A proline in a short loop of the target, a bacterial Lrp/AsnC family transcriptional regulator, lay at the center of the site addressed by this nanobody. The structures and binding effects described here were all predicted by computation, and experiments might show something different.

Target sequence: MYDNLDLQILELLQENARMPNAEIARRVGLAPSAVFQRIRKLEQNGVLRGYHADVCPVALGQGLLAFVLIRTSEGARARETAEMLASIPEVLEVHRVVGDDCFFLKVRVRDTDALGELLDDKIQPLPPVASTRTTIVLSTAKDARPSVTSTLLRLAREEDEPAADQAS

Starting nanobody: EVQLVESGGGLVQAGGSLRLSCAASGFTSNRYSMYWYRQAPGKEREWVAAILIDGKIYYADSVKGRFTISRDNSKNTVYLQMNSLKPEDTAVYYCNVRYPRGFSNFQEYWGQGTQVTVSS

A model of the two together, with the target as the first chain:
Amino acid sequence: MYDNLDLQILELLQENARMPNAEIARRVGLAPSAVFQRIRKLEQNGVLRGYHADVCPVALGQGLLAFVLIRTSEGARARETAEMLASIPEVLEVHRVVGDDCFFLKVRVRDTDALGELLDDKIQPLPPVASTRTTIVLSTAKDARPSVTSTLLRLAREEDEPAADQAS
Amino acid sequence: EVQLVESGGGLVQAGGSLRLSCAASGFTSNRYSMYWYRQAPGKEREWVAAILIDGKIYYADSVKGRFTISRDNSKNTVYLQMNSLKPEDTAVYYCNVRYPRGFSNFQEYWGQGTQVTVSS
Repeated sequence: MYDNLDLQILELLQENARMPNAEIARRVGLAPSAVFQRIRKLEQNGVLRGYHADVCPVALGQGLLAFVLIRTSEGARARETAEMLASIPEVLEVHRVVGDDCFFLKVRVRDTDALGELLDDKIQPLPPVASTRTTIVLSTAKDARPSVTSTLLRLAREEDEPAADQAS
Repeated sequence: EVQLVESGGGLVQAGGSLRLSCAASGFTSNRYSMYWYRQAPGKEREWVAAILIDGKIYYADSVKGRFTISRDNSKNTVYLQMNSLKPEDTAVYYCNVRYPRGFSNFQEYWGQGTQVTVSS
């Protein structure tokens, strides 16, 4: 279980994952050792899942973003299909979806030639793939991760006023 | 004219082995994927193994660890080595090729099939 102070720590880490524990402690009003313990608990509980650099896709030659809708053949098994799709390096996300299309993929490649090769050589040949429909992204106005919001922080403060939480 | 000719089927005791071959002819390039499917009496045709253009190999869960697909591009031939055969593997085995035509399109070719029968 996490409280308002844990949410504040998560917010600071989402802004700057390299923020020293001492600075986090100063900002949230805790001792540095208490910040360390709270972070470790959030990691152990799976709330804080890891730390990653945010790298520009264009710098990696992965500037073309596309989404691929997969319709599977009759009798295709979802687990096997998902595993095949997930094994493809250019495929960044594999989602099983409701409706006529059974999987929704996020892919990144260098350019349209590379996209054609991905579709022709790696995706369409997979046995459970009956057809694909591809949408190339022209621009991305927003690409956000789940984050701590001011509304969430306000609600957590209202719930955490009891003295017992303040002893942590 | 494209032709796919399977061979190597037959009768074998449970626990035994067979090697299927599929010779492809009539293609103007070797940039295509090759597959094995099978169909048991009264059942729908099901995928067994695939070897894609880039050499990536896939197996159905029911045959993993027992079957091995391989390809000889110099002979335009795909093989299926079937070990530890079970009566449930009894079926007509079909060779299949998917030849790419561009985005979302391919031409599909089928062989006539070869019977595999596994007795208990």

Numbering runs sequentially along each chain and follows no antibody scheme. That proline, target P127, was surrounded by binder Y35, W47 and A50, while binder R98 hydrogen-bonded to the loop's backbone. Nearby, binder Y58 lay against target M84 and L126, and binder R31 formed a salt bridge with target D121. Each trial made substitutions in the current lead, initially this starting design, and only an improvement was carried forward.

## Trial 1

The trial looked at Y35R, L52Y and S104T, and the predicted call was greatly reduced binding. No reliable pose emerged. Binder Y35 had rested against target P125 and P127 and hydrogen-bonded to the P125 backbone, binder L52 had also touched P125, and binder S104 had bonded to target T132. Trading an aromatic ring for a flexible, charged chain may have suited the prolines poorly, although no substitution could be blamed individually.

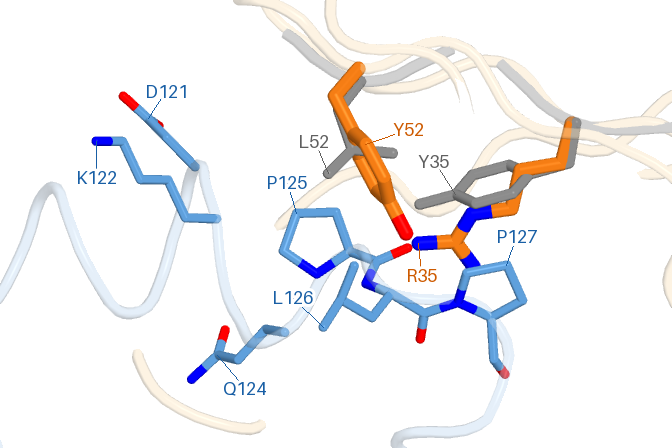
Y35R and L52Y are laid onto the earlier pose near target P125 and P127, with old side chains gray, new ones orange and target residues blue. Here and below, any dashes link polar atoms that lie close in one sampled model; the text counts only contacts that most of the models share.

## Trial 2

The binder with R31P and G102Y was predicted to underperform the current lead badly. It could not be placed with confidence. Proline at binder position 31 removed the charge that had paired with target D121, and it also restricts the backbone. Tyrosine added bulk in CDR3, where binder G102 had only grazed target D120.

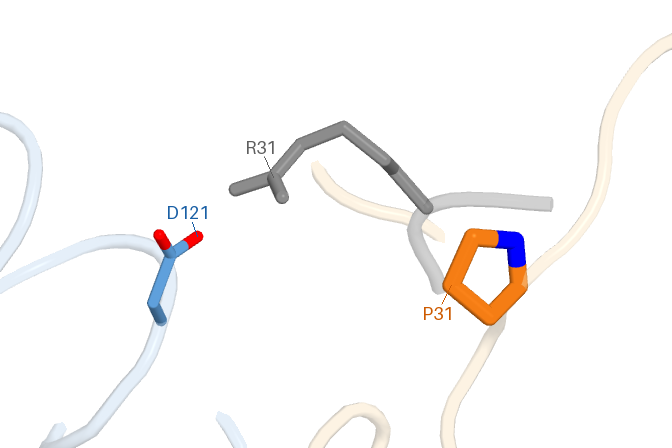
R31P is shown beside target D121.

## Trial 3

With S104G and F106Y, predicted binding went up. Binder position 104 gave up its hydrogen bond to target T132, but the backbones of binder G104 and F103 both now bonded to target D120. Glycine's flexibility may have let CDR3 settle against that helix. Binder Y106 rested against target Q124 and bonded to the backbone of target A130, residues that phenylalanine had hardly reached. Binder D61 lost its hold on target E80. Both substitutions entered the current lead.

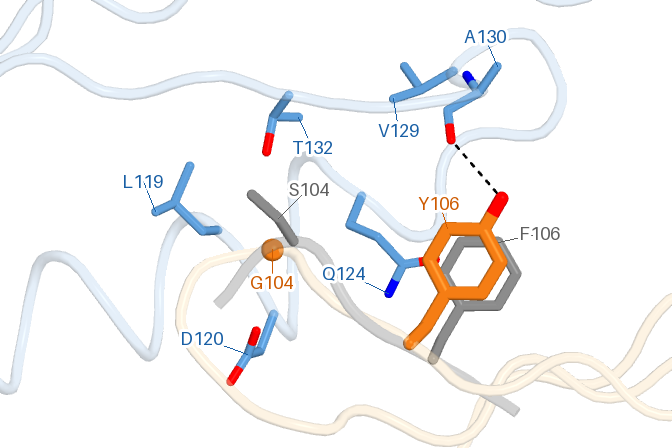
S104G and F106Y are shown with target D120, Q124, A130 and T132.

## Trial 4

Next came L52Y and Y106R, for which the prediction was reduced binding. Binder Y52 touched target L126 as well as P125, and binder R106 hydrogen-bonded to the backbone of target Q124, V129 and A130. Target P127 gained contact with binder R98 and lost it with binder A50. The interface looked richer, so the contacts did not explain the decline.

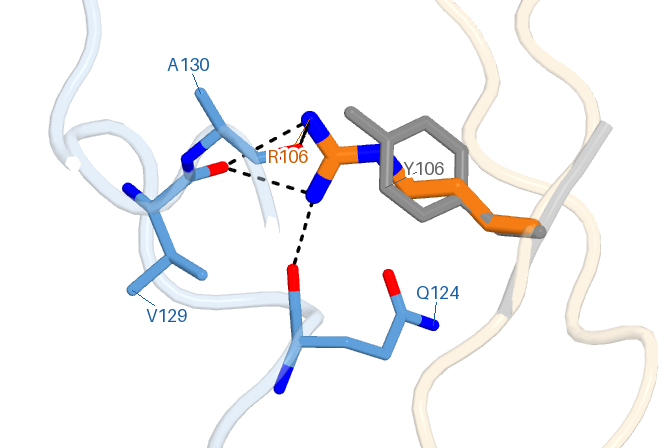
Y106R is shown with target Q124, V129 and A130.

## Trial 5

The variant carrying D54Y, G102A and Y106A fell short of the current lead in predicted binding. Binder Y54 gained contact with target D121, and binder A102 remained at the fringe of target D120. Binder A106, however, was too short to keep tyrosine's hold on target Q124 and A130, and binder P100 slipped off D120. A looser CDR3 plausibly outweighed the gains elsewhere.

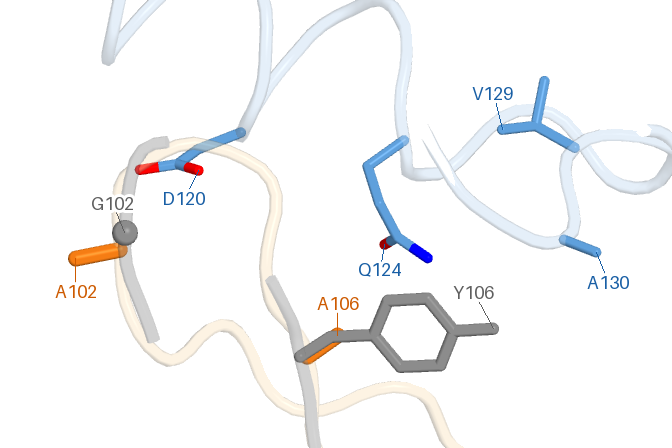
Y106A and G102A are shown with target D120, Q124 and A130.

## Trial 6

Under Y58F and G102R, modelled binding went down. Binder F58 kept the ring contacts with target M84 and L126. Binder R102 formed no salt bridge with target D120, a reminder that nearby opposite charges need suitable geometry to pair. Binder F103 lost contact with target L119, perhaps because replacing the adjacent glycine disturbed the loop.

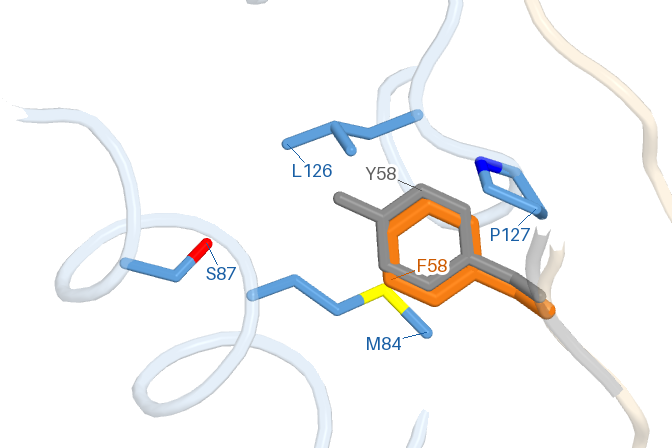
Y58F is shown with target M84, S87, L126 and P127.

## Trial 7

For L52T, F103W and Y106K, the predicted call was enhanced binding. Binder F103 had lain against target L115, G116 and L119. The larger W103 gave up G116 but extended to target T112 and I136, keeping the backbone bond to target D120. Fuller coverage of this largely hydrophobic patch was a likely source of the gain, though it was not isolated.

Binder T52 still touched target P125, and binder K106 preserved tyrosine's contacts with target Q124 and A130. Binder Y58 and R98 closed onto target P127 as binder A50 left it. This variant became the current lead.

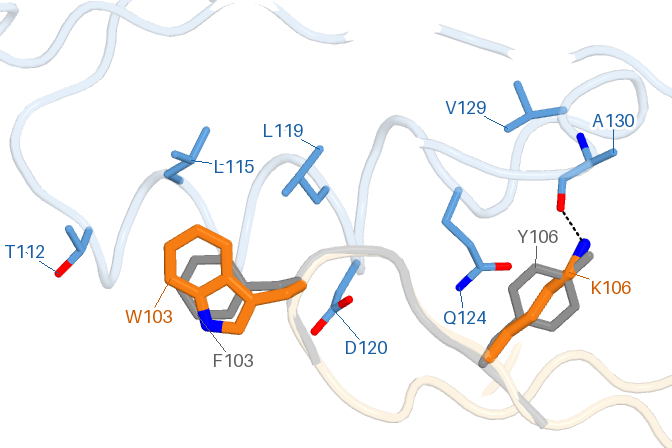
F103W and Y106K are shown with target T112, L115, L119, Q124 and A130.

## Trial 8

The binder with S33Y and K56R was expected to bind less well than the current lead. Binder Y33 reached target P125 and the backbone of target D120, while the previously idle position 56 bonded to the backbone of target D121. In exchange, binder T52 lost P125 and binder I53 lost D121. The larger side chains seemed to displace existing contacts as they made their own.

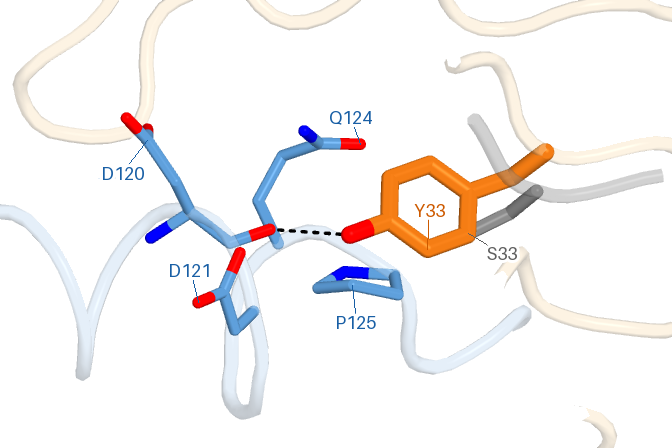
S33Y is shown with target D120, D121 and P125.

## Trial 9

With R98K, P100I and R101T, predicted binding dropped sharply. Binder R98 had hydrogen-bonded to the backbone of target Q124, L126, P127 and V129, whereas K98 merely brushed the loop. Arginine's broad guanidinium group can serve several carbonyls at once, and lysine's compact tip probably could not substitute. Binder I100 kept contact with target D120 and added P125, while binder position 101 stayed out of the interface.

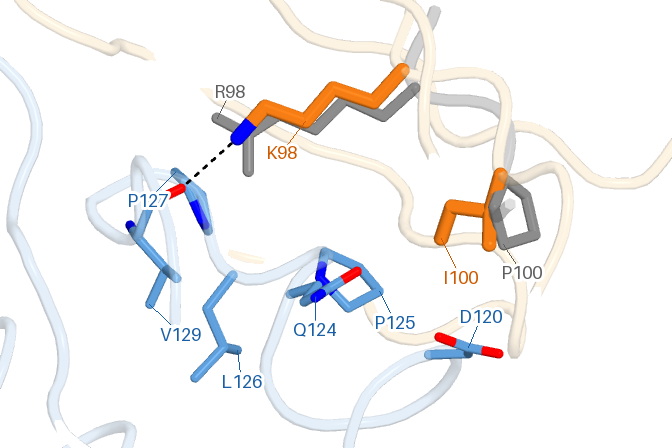
R98K and P100I are shown with target D120 and the loop from Q124 to V129.

## Trial 10

This trial examined S33T, G102S and G104P, and the prediction was much weaker binding. Binder T33 met target P125 and binder S102 bonded to target D120, but binder P104 lost glycine's backbone bond to D120. Proline has no amide hydrogen to donate and stiffens a loop, which may explain why the pose shifted. New framework salt bridges, from binder D61 and K64 to target R79 and E83, did not compensate.

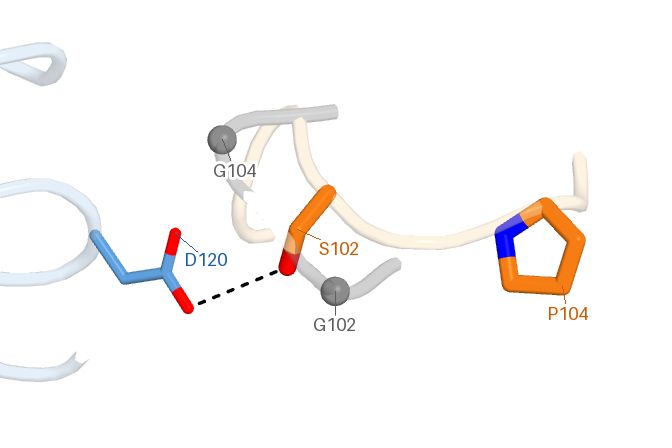
G104P and G102S are shown near target D120, with the old binder laid onto the new pose.

## Trial 11

The variant with Y58F, G102Y and K106E was predicted to trail the current lead by a wide margin. It yielded no dependable pose. Binder K106 had bonded to the backbone of target A130, and glutamate cannot donate a hydrogen bond to a carbonyl. It also brought negative charge to an already acidic site. Bulk at binder position 102, or the lost hydroxyl at 58, could have contributed too.

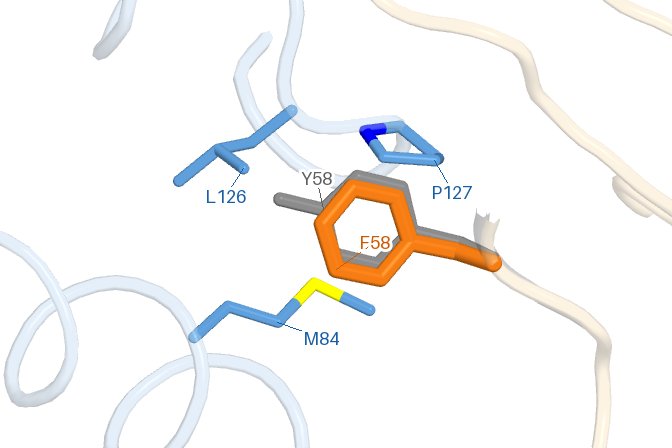
Y58F is laid onto the earlier pose beside target M84, L126 and P127.

## Trial 12

Given I53D, R98K and K106F, computed binding declined. Binder D53 lost isoleucine's contact with target D121, as might be expected between like charges, and the salt bridge from binder R31 to D121 vanished. Binder K98 bonded to target P127 and V129 but missed Q124 and L126. Binder F106 lay against target Q124 and A130 without lysine's hydrogen bond.

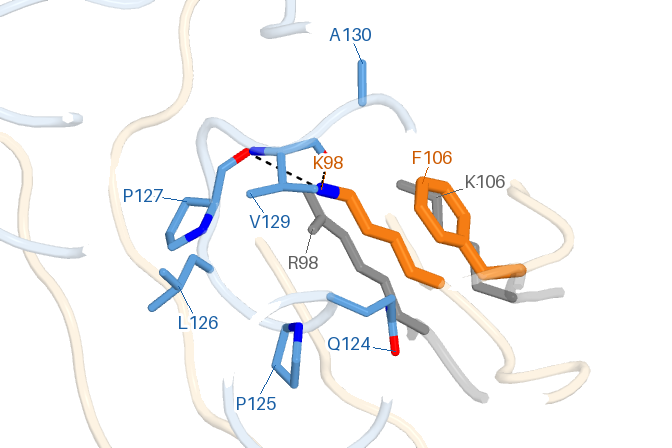
R98K and K106F are shown with the target stretch from Q124 to A130.

## Trial 13

For R98H, W103S and K106H, the predicted call was a severe loss of binding. No convincing complex was obtained. Histidine is shorter than the binder arginine and lysine that had reached the target backbone between Q124 and A130, and serine could hardly cover the patch around target L115 and L119. The main CDR3 anchors changed together, so their separate costs remained unknown.

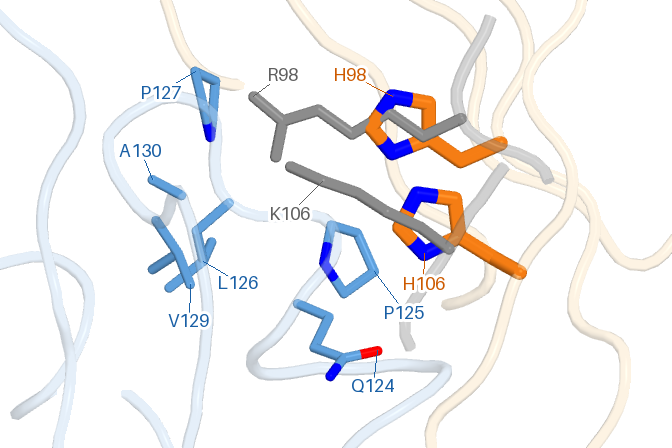
R98H and K106H are shown with the target stretch from Q124 to A130.

## Trial 14

The binder with I53V and G102L fell far behind the current lead in predicted binding. Binder V53 still touched target D121, while binder L102 made no lasting contact. Further away, binder R98 lost its bonds to target L126 and P127, and binder Y58 left P127. One reading is that replacing the glycine reshaped CDR3 and unsettled its other contacts.

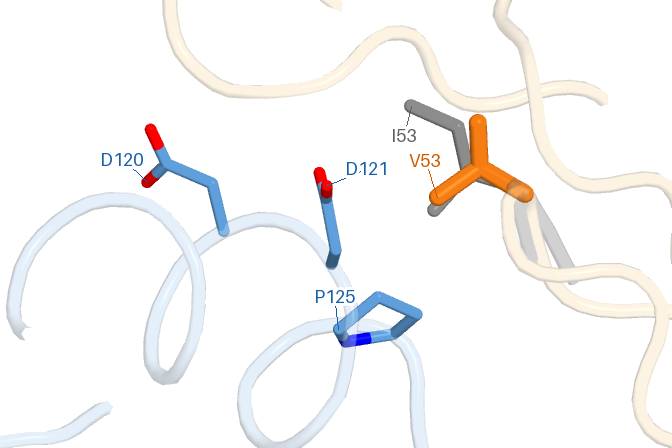
I53V is shown with target D120, D121 and P125.

## Trial 15

With R31K and G102T, modelled binding fell steeply. The pose was too uncertain to read. Lysine retained the charge that binder R31 had offered target D121, though with less reach. Threonine put a branched side chain at binder position 102, where the loop may have depended on backbone angles that glycine adopts most easily.

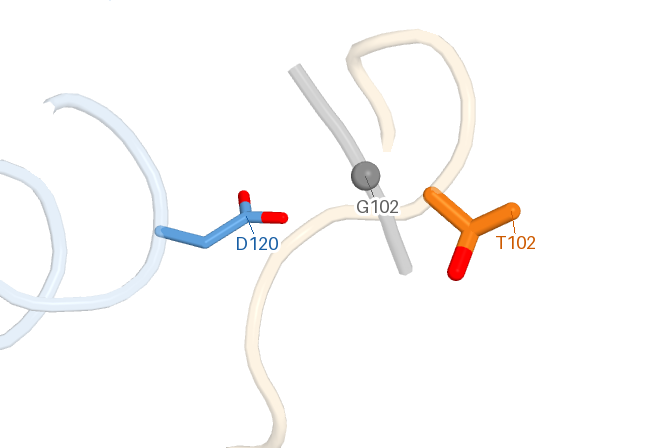
G102T is laid onto the earlier pose beside target D120.

## Trial 16

The trial looked at S33H, Y58T and Y59Q, and the prediction was greatly reduced binding. Binder T58 lost the ring's contacts with target M84, L126 and P127, while binder position 59 had been marginal anyway. Binder H33 reached target D120 and P125, but binder T52 and I53 lost their contacts, as they had with Y33, and the R31 salt bridge broke. Both crowding and lost hydrophobic coverage probably mattered.

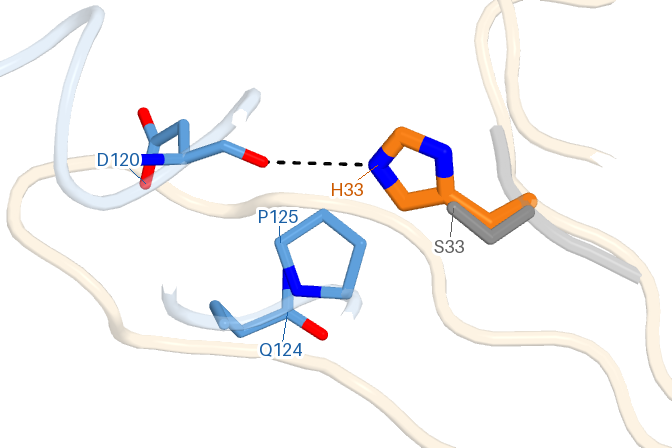
S33H is shown with target D120, Q124 and P125.

## Trial 17

The variant with D54Y and W103L was predicted to underperform the current lead. Binder Y54 touched and hydrogen-bonded to target D121, while binder I53 lost that contact. Binder L103 kept the backbone bond to target D120 but none of tryptophan's contacts with target T112, L115, L119 and I136, suggesting that this patch needed size as well as hydrophobicity.

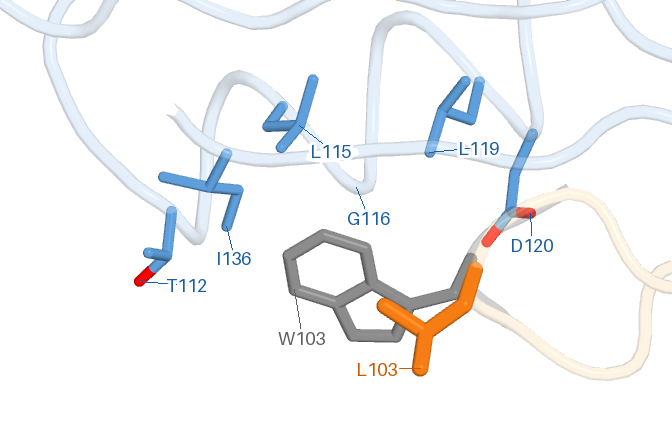
W103L is shown with target T112, L115, L119, D120 and I136.

## What the predictions favor

The best design came from trial 7 and differed from the start by L52T, F103W, S104G and F106K. It had a confidently modelled interface and far better predicted binding than the starting nanobody.

Final sequence: EVQLVESGGGLVQAGGSLRLSCAASGFTSNRYSMYWYRQAPGKEREWVAAITIDGKIYYADSVKGRFTISRDNSKNTVYLQMNSLKPEDTAVYYCNVRYPRGWGNKQEYWGQGTQVTVSS

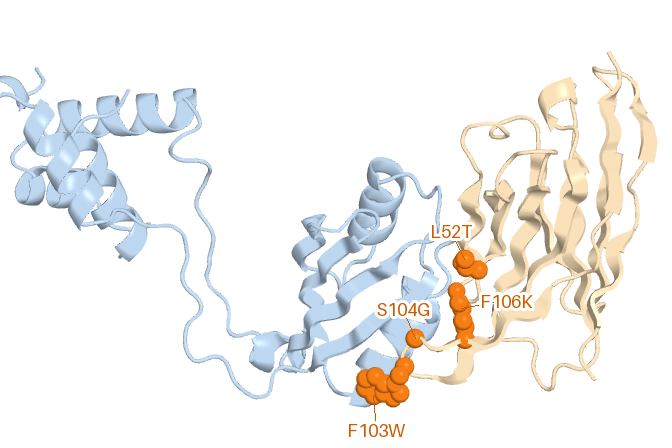
The final complex is shown with the target pale blue, the binder pale orange and side chains that differ from the start as orange spheres.

Because substitutions always came in groups, the preferences at single positions remained inferences. The predictions favored aromatic residues at binder positions 35, 47 and 58 around target M84 and the proline-rich loop, with binder R98 bonding to that loop's backbone. They favored tryptophan at binder 103 for the patch around target L115 and L119, and glycine at 104 for backbone bonding to target D120. Binder 106 was best served by a long hydrogen-bond donor such as lysine or tyrosine, although arginine did not help in the combination tried. Binder R31 and I53 held target D121.

Every variant that replaced binder G102 fared worse, even though that residue scarcely touched the target. The predictions also argued against rings at binder 33, acids at 53 or 106, proline at 104, and smaller side chains at 98 or 103. Above all, they favored keeping the hold on the target's proline-rich loop and neighboring helix over collecting new contacts at the edges.